Substitutions in a minibinder against a Paenibacillus winged helix-turn-helix protein

The target is a winged helix-turn-helix domain-containing protein from Paenibacillus.

Target sequence: MLYALSDPVRLSIAAEISRLGECTCGGIDANVVKSTMSHHVRTMREAGVVQVRVQGTQRFLSIRSADLEERFPGLLSSILNAYAGSDAHSSNVL

Starting minibinder sequence: SPEKEFLKKRIRELEEKADEVVKRLAEKLGLSPETVEELREAFSSAFRRAEEALKKSPEEAESRIRDLEALADFFFGQ

The two are predicted to dock like this:
């Protein structure tokens, strides 16, 4: 159950944020219920993958690309490129 | 030193986890052999940087190991 439900949800969320550049939680097009979305975003922040910019009452999410590239050259981009080229991504995009 | 040996053990355990992670990702996403090799190389590079940090500063090495553990858990854990 866990691997079926989480497969490849975190990748799709990260890929969508990367595609949008910067977005709110409501702007993320992923196949998850809203409480699960909150959990994944919190996990992404704690892992240092996502950063939050507060402007007024809005919270904008973006990928910490520069920090991740400095610490792990090529790692995040390789993972996201693999997802973007996969059958799972093509199915979700269509 | 015992601290250095402990950190080396954590790196080895993380390398084993990363290999499993790459295999699972390749299966789930239908990745080509070329893409699988690129992922393996990216992980390998991250581990080499952690090992090099260990030669200079146990604190820096531990920081890199913690970040890698969190990243692995994020992408491929629960």
């Amino acid at each position: 159950m866990l691997y079926a439900l989480s497969d490849p949800v975190r990748l799709s969320i990260a890929a969508e944020i990367s595609r949008l550049g910067e977005c709110t939680c409501g702007g993320i097009d992923a196949n998850v219920v809203k409480s699960t979305m909150s959990h994944h975003v919190r996990t992404m922040r704690e892992a240092g993958v996502v950063q939050v910019r507060v402007q007024g009452t809005q919270r904008f999410l973006s990928i910490r690309s520069a920090d991740l590239e400095e610490r792990f050259p090529g790692l995040l981009s390789s993972i996201l490129n693999a997802y973007a080229g996969s059958d799972a991504h093509s199915s979700n995009v269509l | 030193s015992p601290e250095k040996e402990f950190l080396k053990k954590r790196i080895r355990e993380l390398e084993e986890k990363a290999d499993e992670v790459v295999k699972r990702l390749a299966e789930k996403l239908g990745l080509s052999p070329e893409t699988v090799e690129e992922l393996r190389e990216a992980f390998s590079s991250a581990f080499r940087r952690a090992e090099e940090a260990l030669k200079k500063s146990p604190e820096e090495a531990e920081s890199r190991i913690r970040d890698l553990e969190a990243l692995a858990d994020f992408f491929f854990g629960q």

All structures and binding effects described here come from computation, and none has been measured.

Design 1 makes the substitution A46->T in helix 2 of the starting binder, where A46 only grazes target F72. Predicted binding is essentially unchanged. T46 rests against target F72, and binder L39 gains contact with target A82, but these additions bring no evident benefit. The starting sequence remains the working design.

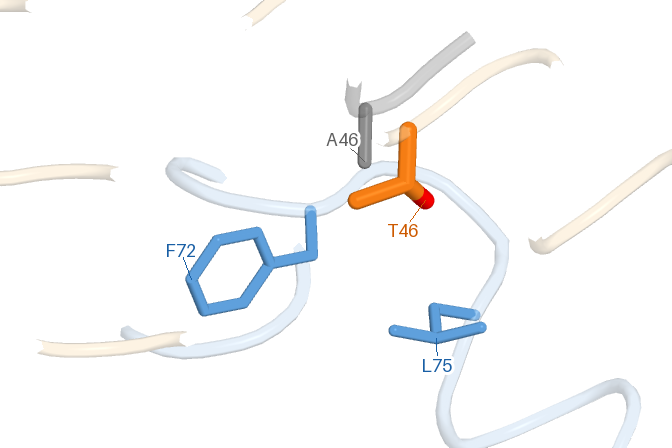
Binder A46->T beside target F72 and L75, with the old side chain in gray, the new one in orange and target residues in blue. The close-ups each come from a single predicted structure, whose polar contacts are dashed; only those that persist from model to model count as bonds in the text.

Design 2 carries F74->D in helix 3. F74 lies against target R10, T43, M44, A47 and V49, and its backbone hydrogen-bonds to R10. Predicted binding is stronger, and this becomes the working design. The binder shifts on the target, and D74 hydrogen-bonds to the backbone of target M1. In helix 1, binder L25 gains target L2 and S6, and binder L29 trades target S86 for S6. Binder L31 loses its packing with target A82, and binder S63 its hydrogen bond to target R71. The gain may owe as much to the new pose as to the aspartate itself.

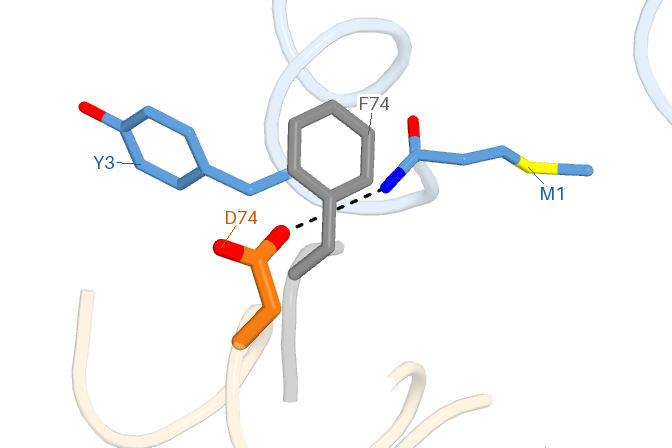
Binder F74->D with target M1 and Y3, the old binder overlaid on the new pose.

Design 3 combines L25->N and A42->Q. L25 contacts target L2 and S6, while A42, in helix 2, sits against target L75. Predicted binding is much weaker, and the pair is dropped. The binder cannot be placed reliably. Asparagine may remove useful nonpolar surface, or glutamine may crowd the target, but their effects cannot be separated.

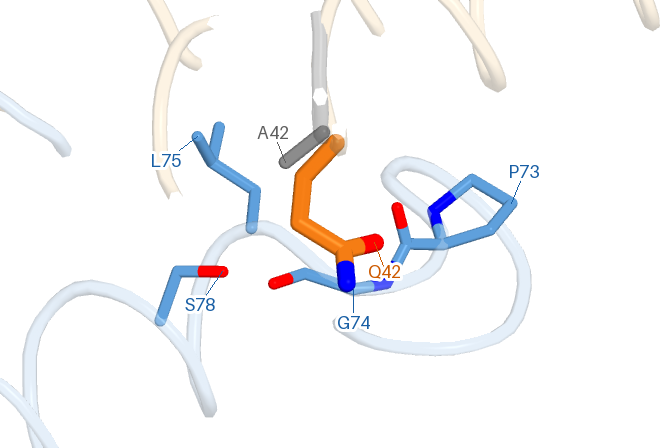
Binder A42->Q overlaid on the earlier pose, with target P73, G74, L75 and S78.

Design 4 pairs L29->R with D74->N. L29 nestles among target S6, D7, P8 and L11, and D74 bonds to the backbone of target M1. Together the substitutions greatly reduce predicted binding, and neither is kept. No dependable complex emerges. Burying a charge where leucine sat is a plausible cost, although losing the negative charge at binder position 74 could also matter.

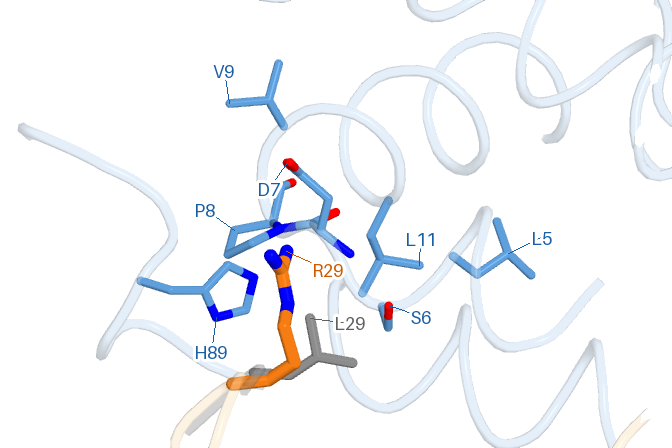
Binder L29->R overlaid on the earlier pose, with target S6, D7, P8, L11 and nearby residues.

In design 5, K28->S shortens a helix 1 side chain that brushes target Y3, S6 and P8. Predicted binding stays about the same, and the working design keeps K28. S28 remains in light contact with target S6 and P8, while binder L25 loses its packing with target L2. The long, charged lysine appears to contribute little here.

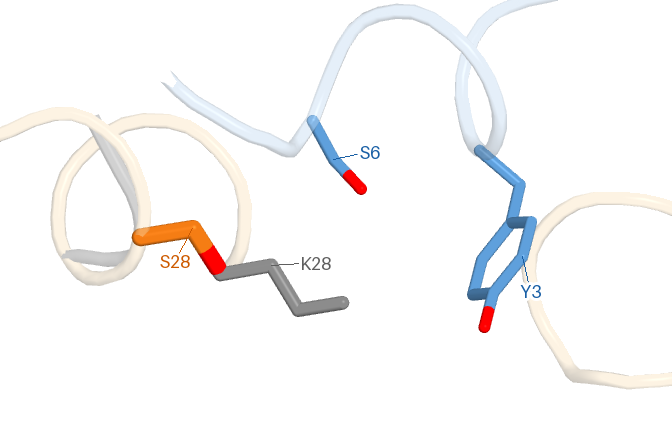
Binder K28->S near target Y3 and S6.

Design 6 introduces L29->K and L31->I. L29 meets target S6, D7, P8 and L11, whereas L31, in the loop after helix 1, just reaches target A82. The result is far weaker predicted binding, and both leucines stay. The variant's position is uncertain. As in design 4, a positive charge replaces L29, suggesting that this site prefers a nonpolar residue, though neither design tests that alone.

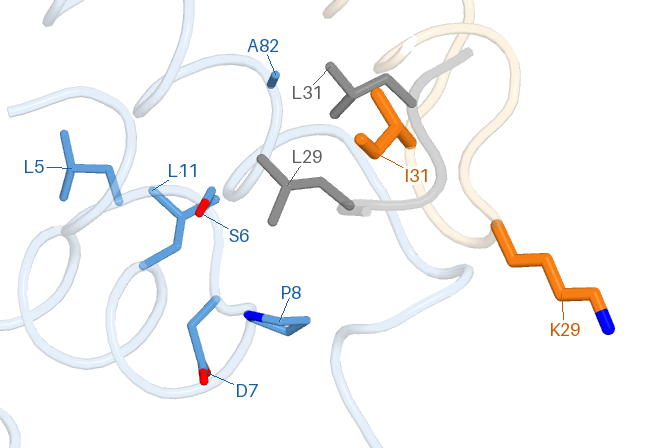
Binder L29->K and L31->I overlaid on the earlier pose, with target L5, S6, D7, P8, L11 and A82.

Design 7 makes the single substitution L25->I, at the leucine that contacts target L2 and S6. Predicted binding is sharply reduced, so L25 is retained. There is no trustworthy pose from which to read contacts. Isoleucine has the same size and similar hydrophobicity but branches closer to the backbone, so side-chain shape or helix stability probably matters at this position.

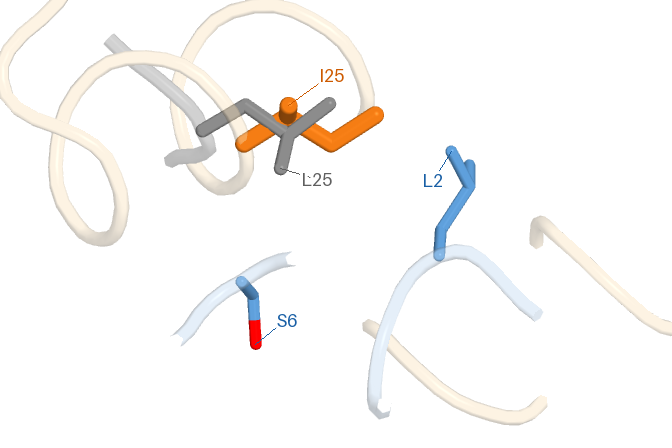
Binder L25->I overlaid on the earlier pose, with target L2 and S6.

Design 8 reverses a charge in helix 3 with R64->E. In the working design, R64 makes only marginal contact with target E70. Predicted binding is much weaker, and the substitution is discarded. The binding arrangement is unresolved, but repulsion from target E70 is a reasonable inference, since charges can interact without close packing.

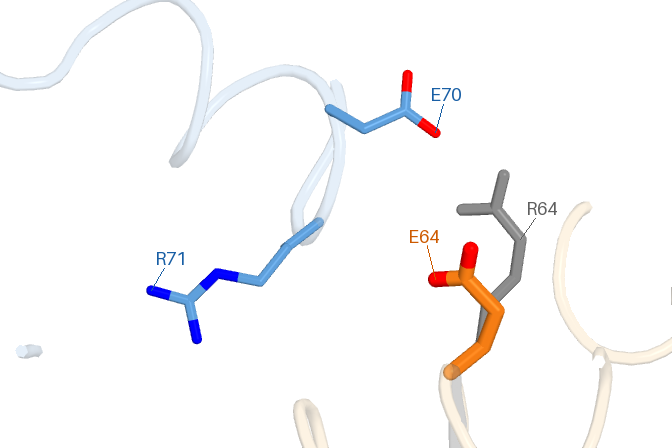
Binder R64->E overlaid on the earlier pose, with target E70 and R71.

In design 9, D74->I replaces the aspartate that hydrogen-bonds to the backbone of target M1. This reduces predicted binding, and D74 stays. The variant has no well-defined placement. An isoleucine side chain cannot form that bond, and the advantage of aspartate over both isoleucine and phenylalanine suggests that a small acidic group suits this position better than hydrophobic bulk.

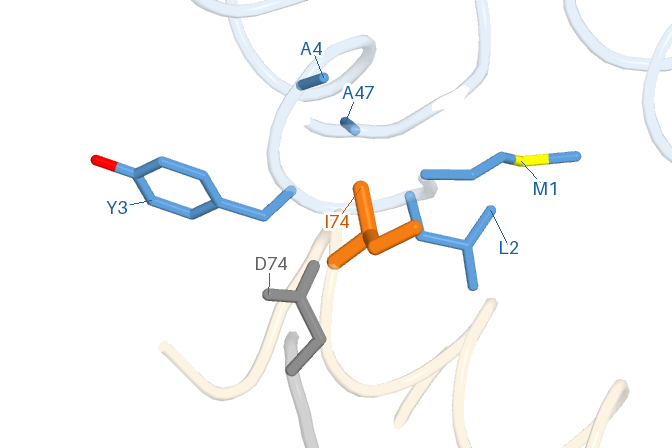
Binder D74->I overlaid on the earlier pose, with target M1, L2, Y3, A4 and A47.

Design 10 carries A42->I, at the alanine resting on target L75. Predicted binding is weaker, and the working design is left as it is. I42 contacts both G74 and L75 of the target, but binder L39 loses target S78 and binder F43 loses target L75. The larger side chain seems to hold helix 2 away from the surface, gaining contact at its neighbours' expense.

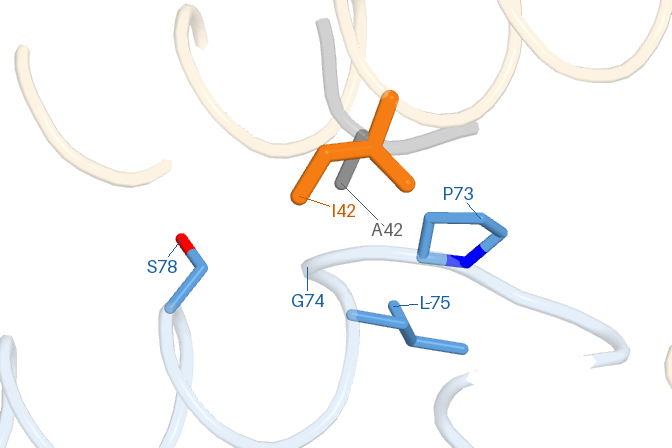
Binder A42->I with target P73, G74, L75 and S78.

Design 11 makes F75->M in helix 3, where F75 lies against target L2. There is no appreciable change in predicted binding, and F75 is kept. M75 preserves the contact with target L2, while binder D74 gains hydrogen bonds to the backbone of target L2 and Y3 and packs against Y3. Methionine appears to be an adequate nonpolar replacement for the ring. The contacts do not explain why the added bonds bring no gain.

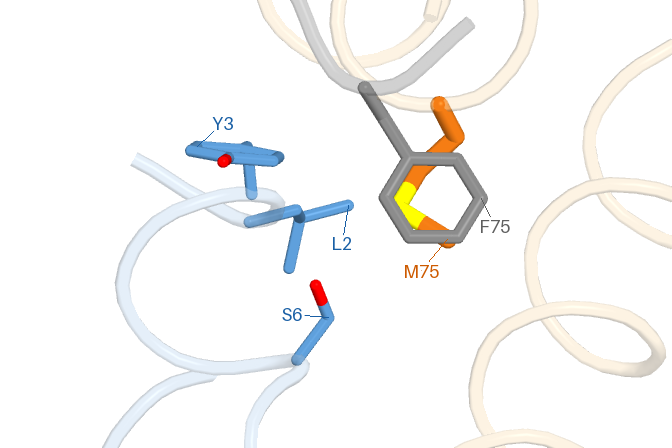
Binder F75->M with target L2, Y3 and S6.

In design 12, V21->A trims a helix 1 residue that only skims target L2. Predicted binding is greatly reduced, and the valine is retained. No reliable complex is obtained. So slight a contact does not account for so large an effect; V21 may also help to hold the binder's own helices together.

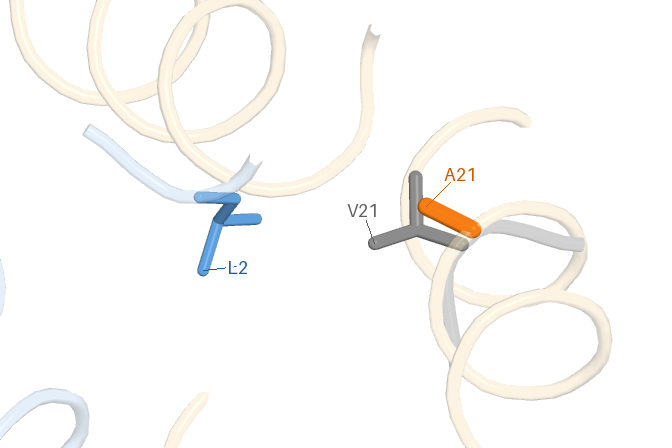
Binder V21->A overlaid on the earlier pose, with target L2.

Design 13 combines E38->W in helix 2 with Q78->L at the binder's C terminus. E38 lightly touches target S78, and binder Q78 has no persistent target contact. The pair makes predicted binding far weaker and is not carried forward. The pose is uncertain. A bulky tryptophan could obstruct the approach of helix 2, but a contribution from the terminal leucine cannot be excluded.

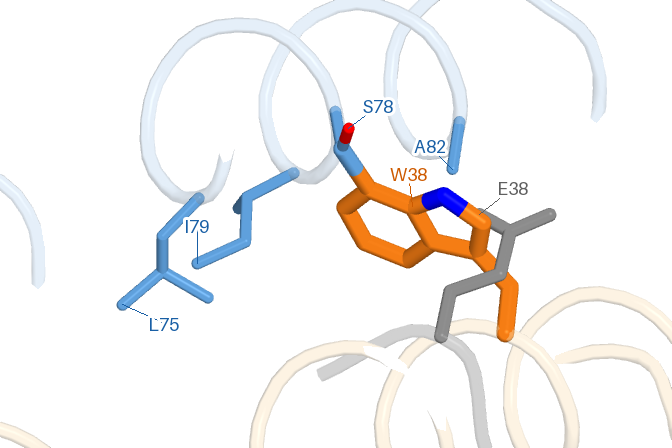
Binder E38->W with target L75, S78, I79 and A82.

Design 14 repeats A46->T, now in a binder containing D74, where A46 has no consistent contact with the target. Predicted binding is improved, and T46 enters the working design. The threonine makes glancing contact with target F72 and P73, while binder L25 loses its packing with target L2. It may begin to fill a gap beside this target loop, although such light contacts are only a partial explanation. The same substitution is neutral in design 1, so its value appears to depend on the surrounding sequence and pose.

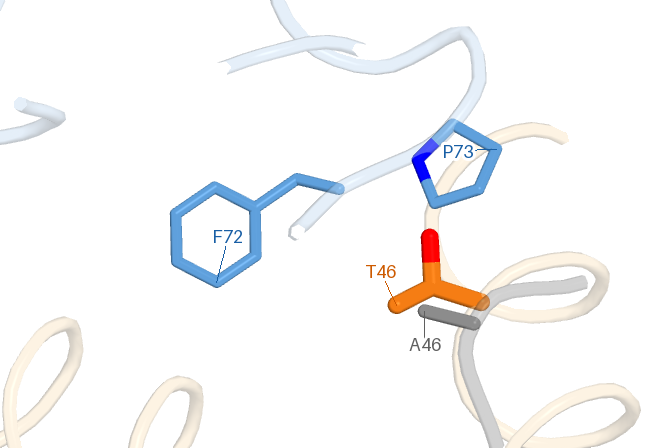
Binder A46->T with target F72 and P73.

Design 15 joins K28->A and F75->L. At this stage K28 lies against target S6, and F75 against target L2 and Y3. Predicted binding is much weaker, and both substitutions are set aside. The binder cannot be positioned with confidence. Serine at 28 and methionine at 75 are each tolerated in the earlier working design, so neither original side chain looks indispensable. Leucine's shape, the combination or the presence of T46 could account for the difference.

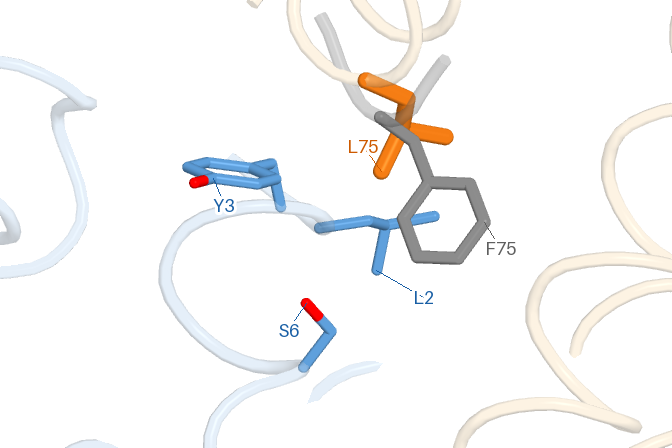
Binder F75->L with target L2, Y3 and S6.

In design 16, R64->Y replaces an arginine in loose contact with target E70, R71 and P73. A large reduction in predicted binding follows, and R64 remains. New contacts cannot be assigned reliably. Because neutral tyrosine fares poorly, as glutamate does, repulsion alone is an insufficient explanation, and the arginine's positive charge or reach probably contributes.

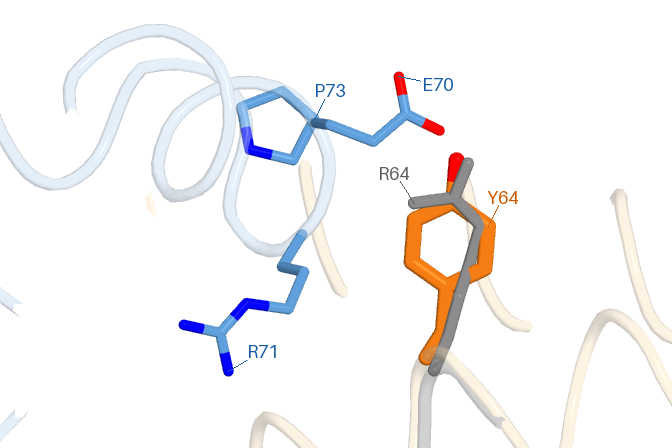
Binder R64->Y overlaid on the earlier pose, with target E70, R71 and P73.

Design 17 introduces L31->F in the loop and A70->R in helix 3. L31 now rests on target A82, and A70 makes no lasting target contact. Predicted binding is stronger, and both substitutions join the working design. F31 reaches target I79 as well as A82, whereas binder R70 lies near the like charge of target R71. Binder T46 settles against target F72 and P73, and binder R64 forms a salt bridge with target E70. Broader nonpolar coverage by the ring is a plausible source of the gain, but neither substitution is tested alone.

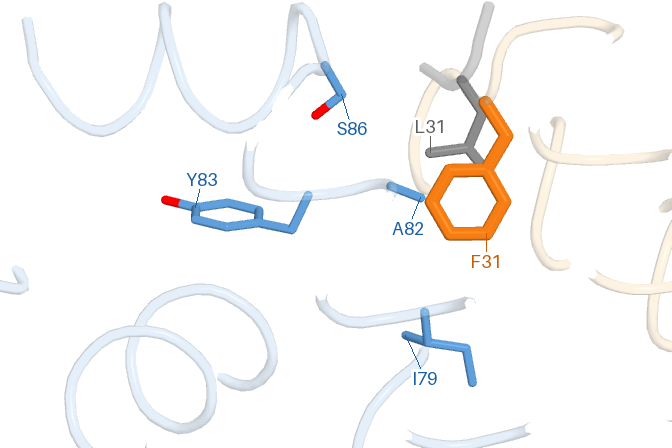
Binder L31->F with target I79, A82, Y83 and S86.

Design 18 pairs L29->R with R64->I. L29 contacts target S6, P8 and L11, and R64 holds the salt bridge to target E70. Predicted binding is greatly reduced, and the pair is dropped. No credible pose results. Isoleucine cannot keep the salt bridge, and arginine brings charge to a largely nonpolar patch. Either cost would agree with the other designs altered at these positions.

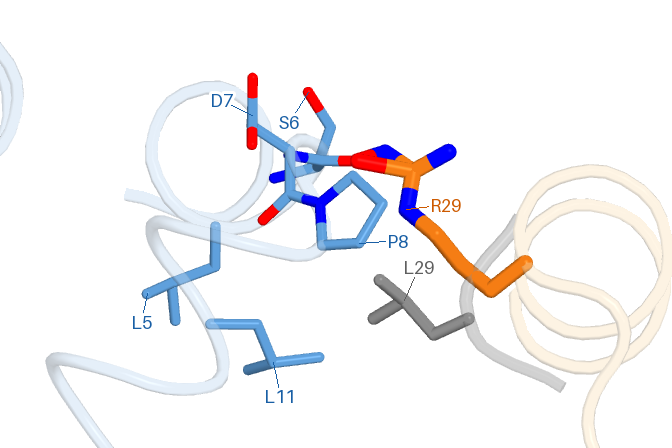
Binder L29->R with target L5, S6, D7, P8 and L11.

Design 19 makes A42->G, removing a methyl group that sits against target G74 and L75. Predicted binding is much stronger, and this becomes the working design. G42 only brushes target P73, G74, L75 and S78. Binder V21 gains packing with target L2, and binder F31 with target Y83 and S86, while binder K28 and T46 lose packing with target S6 and P73, respectively. Glycine usually destabilizes a helix, but here it probably lets helix 2 seat more closely. That fits the weaker predictions with isoleucine and, in a paired substitution, glutamine.

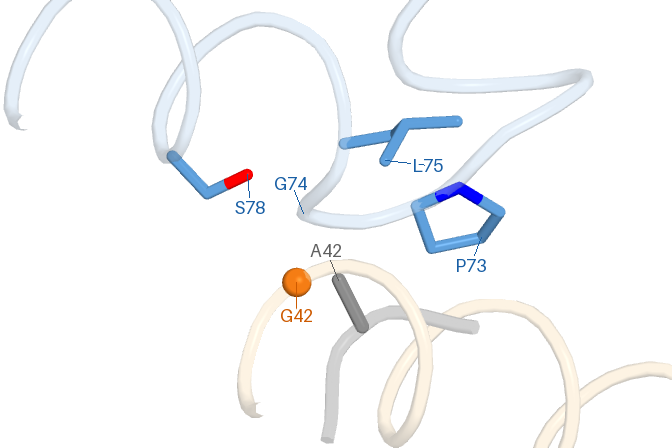
Binder A42->G with target P73, G74, L75 and S78.

Design 19 is the best overall, carrying L31->F, A42->G, A46->T, A70->R and F74->D. Its predicted binding is much stronger than that of the starting binder, and its interface is modelled with confidence.

Final sequence: SPEKEFLKKRIRELEEKADEVVKRLAEKLGFSPETVEELREGFSSTFRRAEEALKKSPEEAESRIRDLERLADDFFGQ

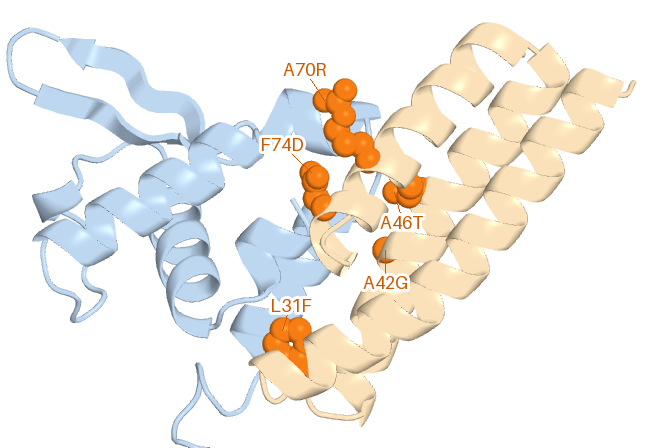
The final complex, with the target in pale blue, the binder in pale orange and side chains that differ from the start as orange spheres.

The predictions favor a binder that covers the target's N-terminal region and its F72 to S86 stretch with well-fitted nonpolar side chains. In the first region, binder V21, F43, L71 and F75 gather around target L2, binder L25 meets target S6, and binder L29 contacts target S6, D7, P8 and L11. Valine at 21 and leucine at 25 and 29 are preferred to the alternatives tried, while position 75 also accepts methionine. In the second, binder L68 and L71 meet target F72, binder F43 and L39 meet target L75 and I79, respectively, and the ring of binder F31 covers target A82, Y83 and S86. Facing the target loop from F72 to G74, the favored binder residues are glycine at 42 and threonine at 46, which in the final model hydrogen-bonds to the backbone of target F72 and P73.

Polar contacts complete the modelled interface. Binder R64 and D67 form salt bridges with target E70 and R71, respectively, and binder E38 hydrogen-bonds to target N81. Aspartate is favored at binder position 74, perhaps for the pose it encourages, since it is not among the main final contacts. The predictions argue against bulk at binder position 42, hydrophobic residues at 74, shortening V21, moving the branch of L25 and replacing R64. On the evidence of paired substitutions only, they also disfavor a positive charge at position 29.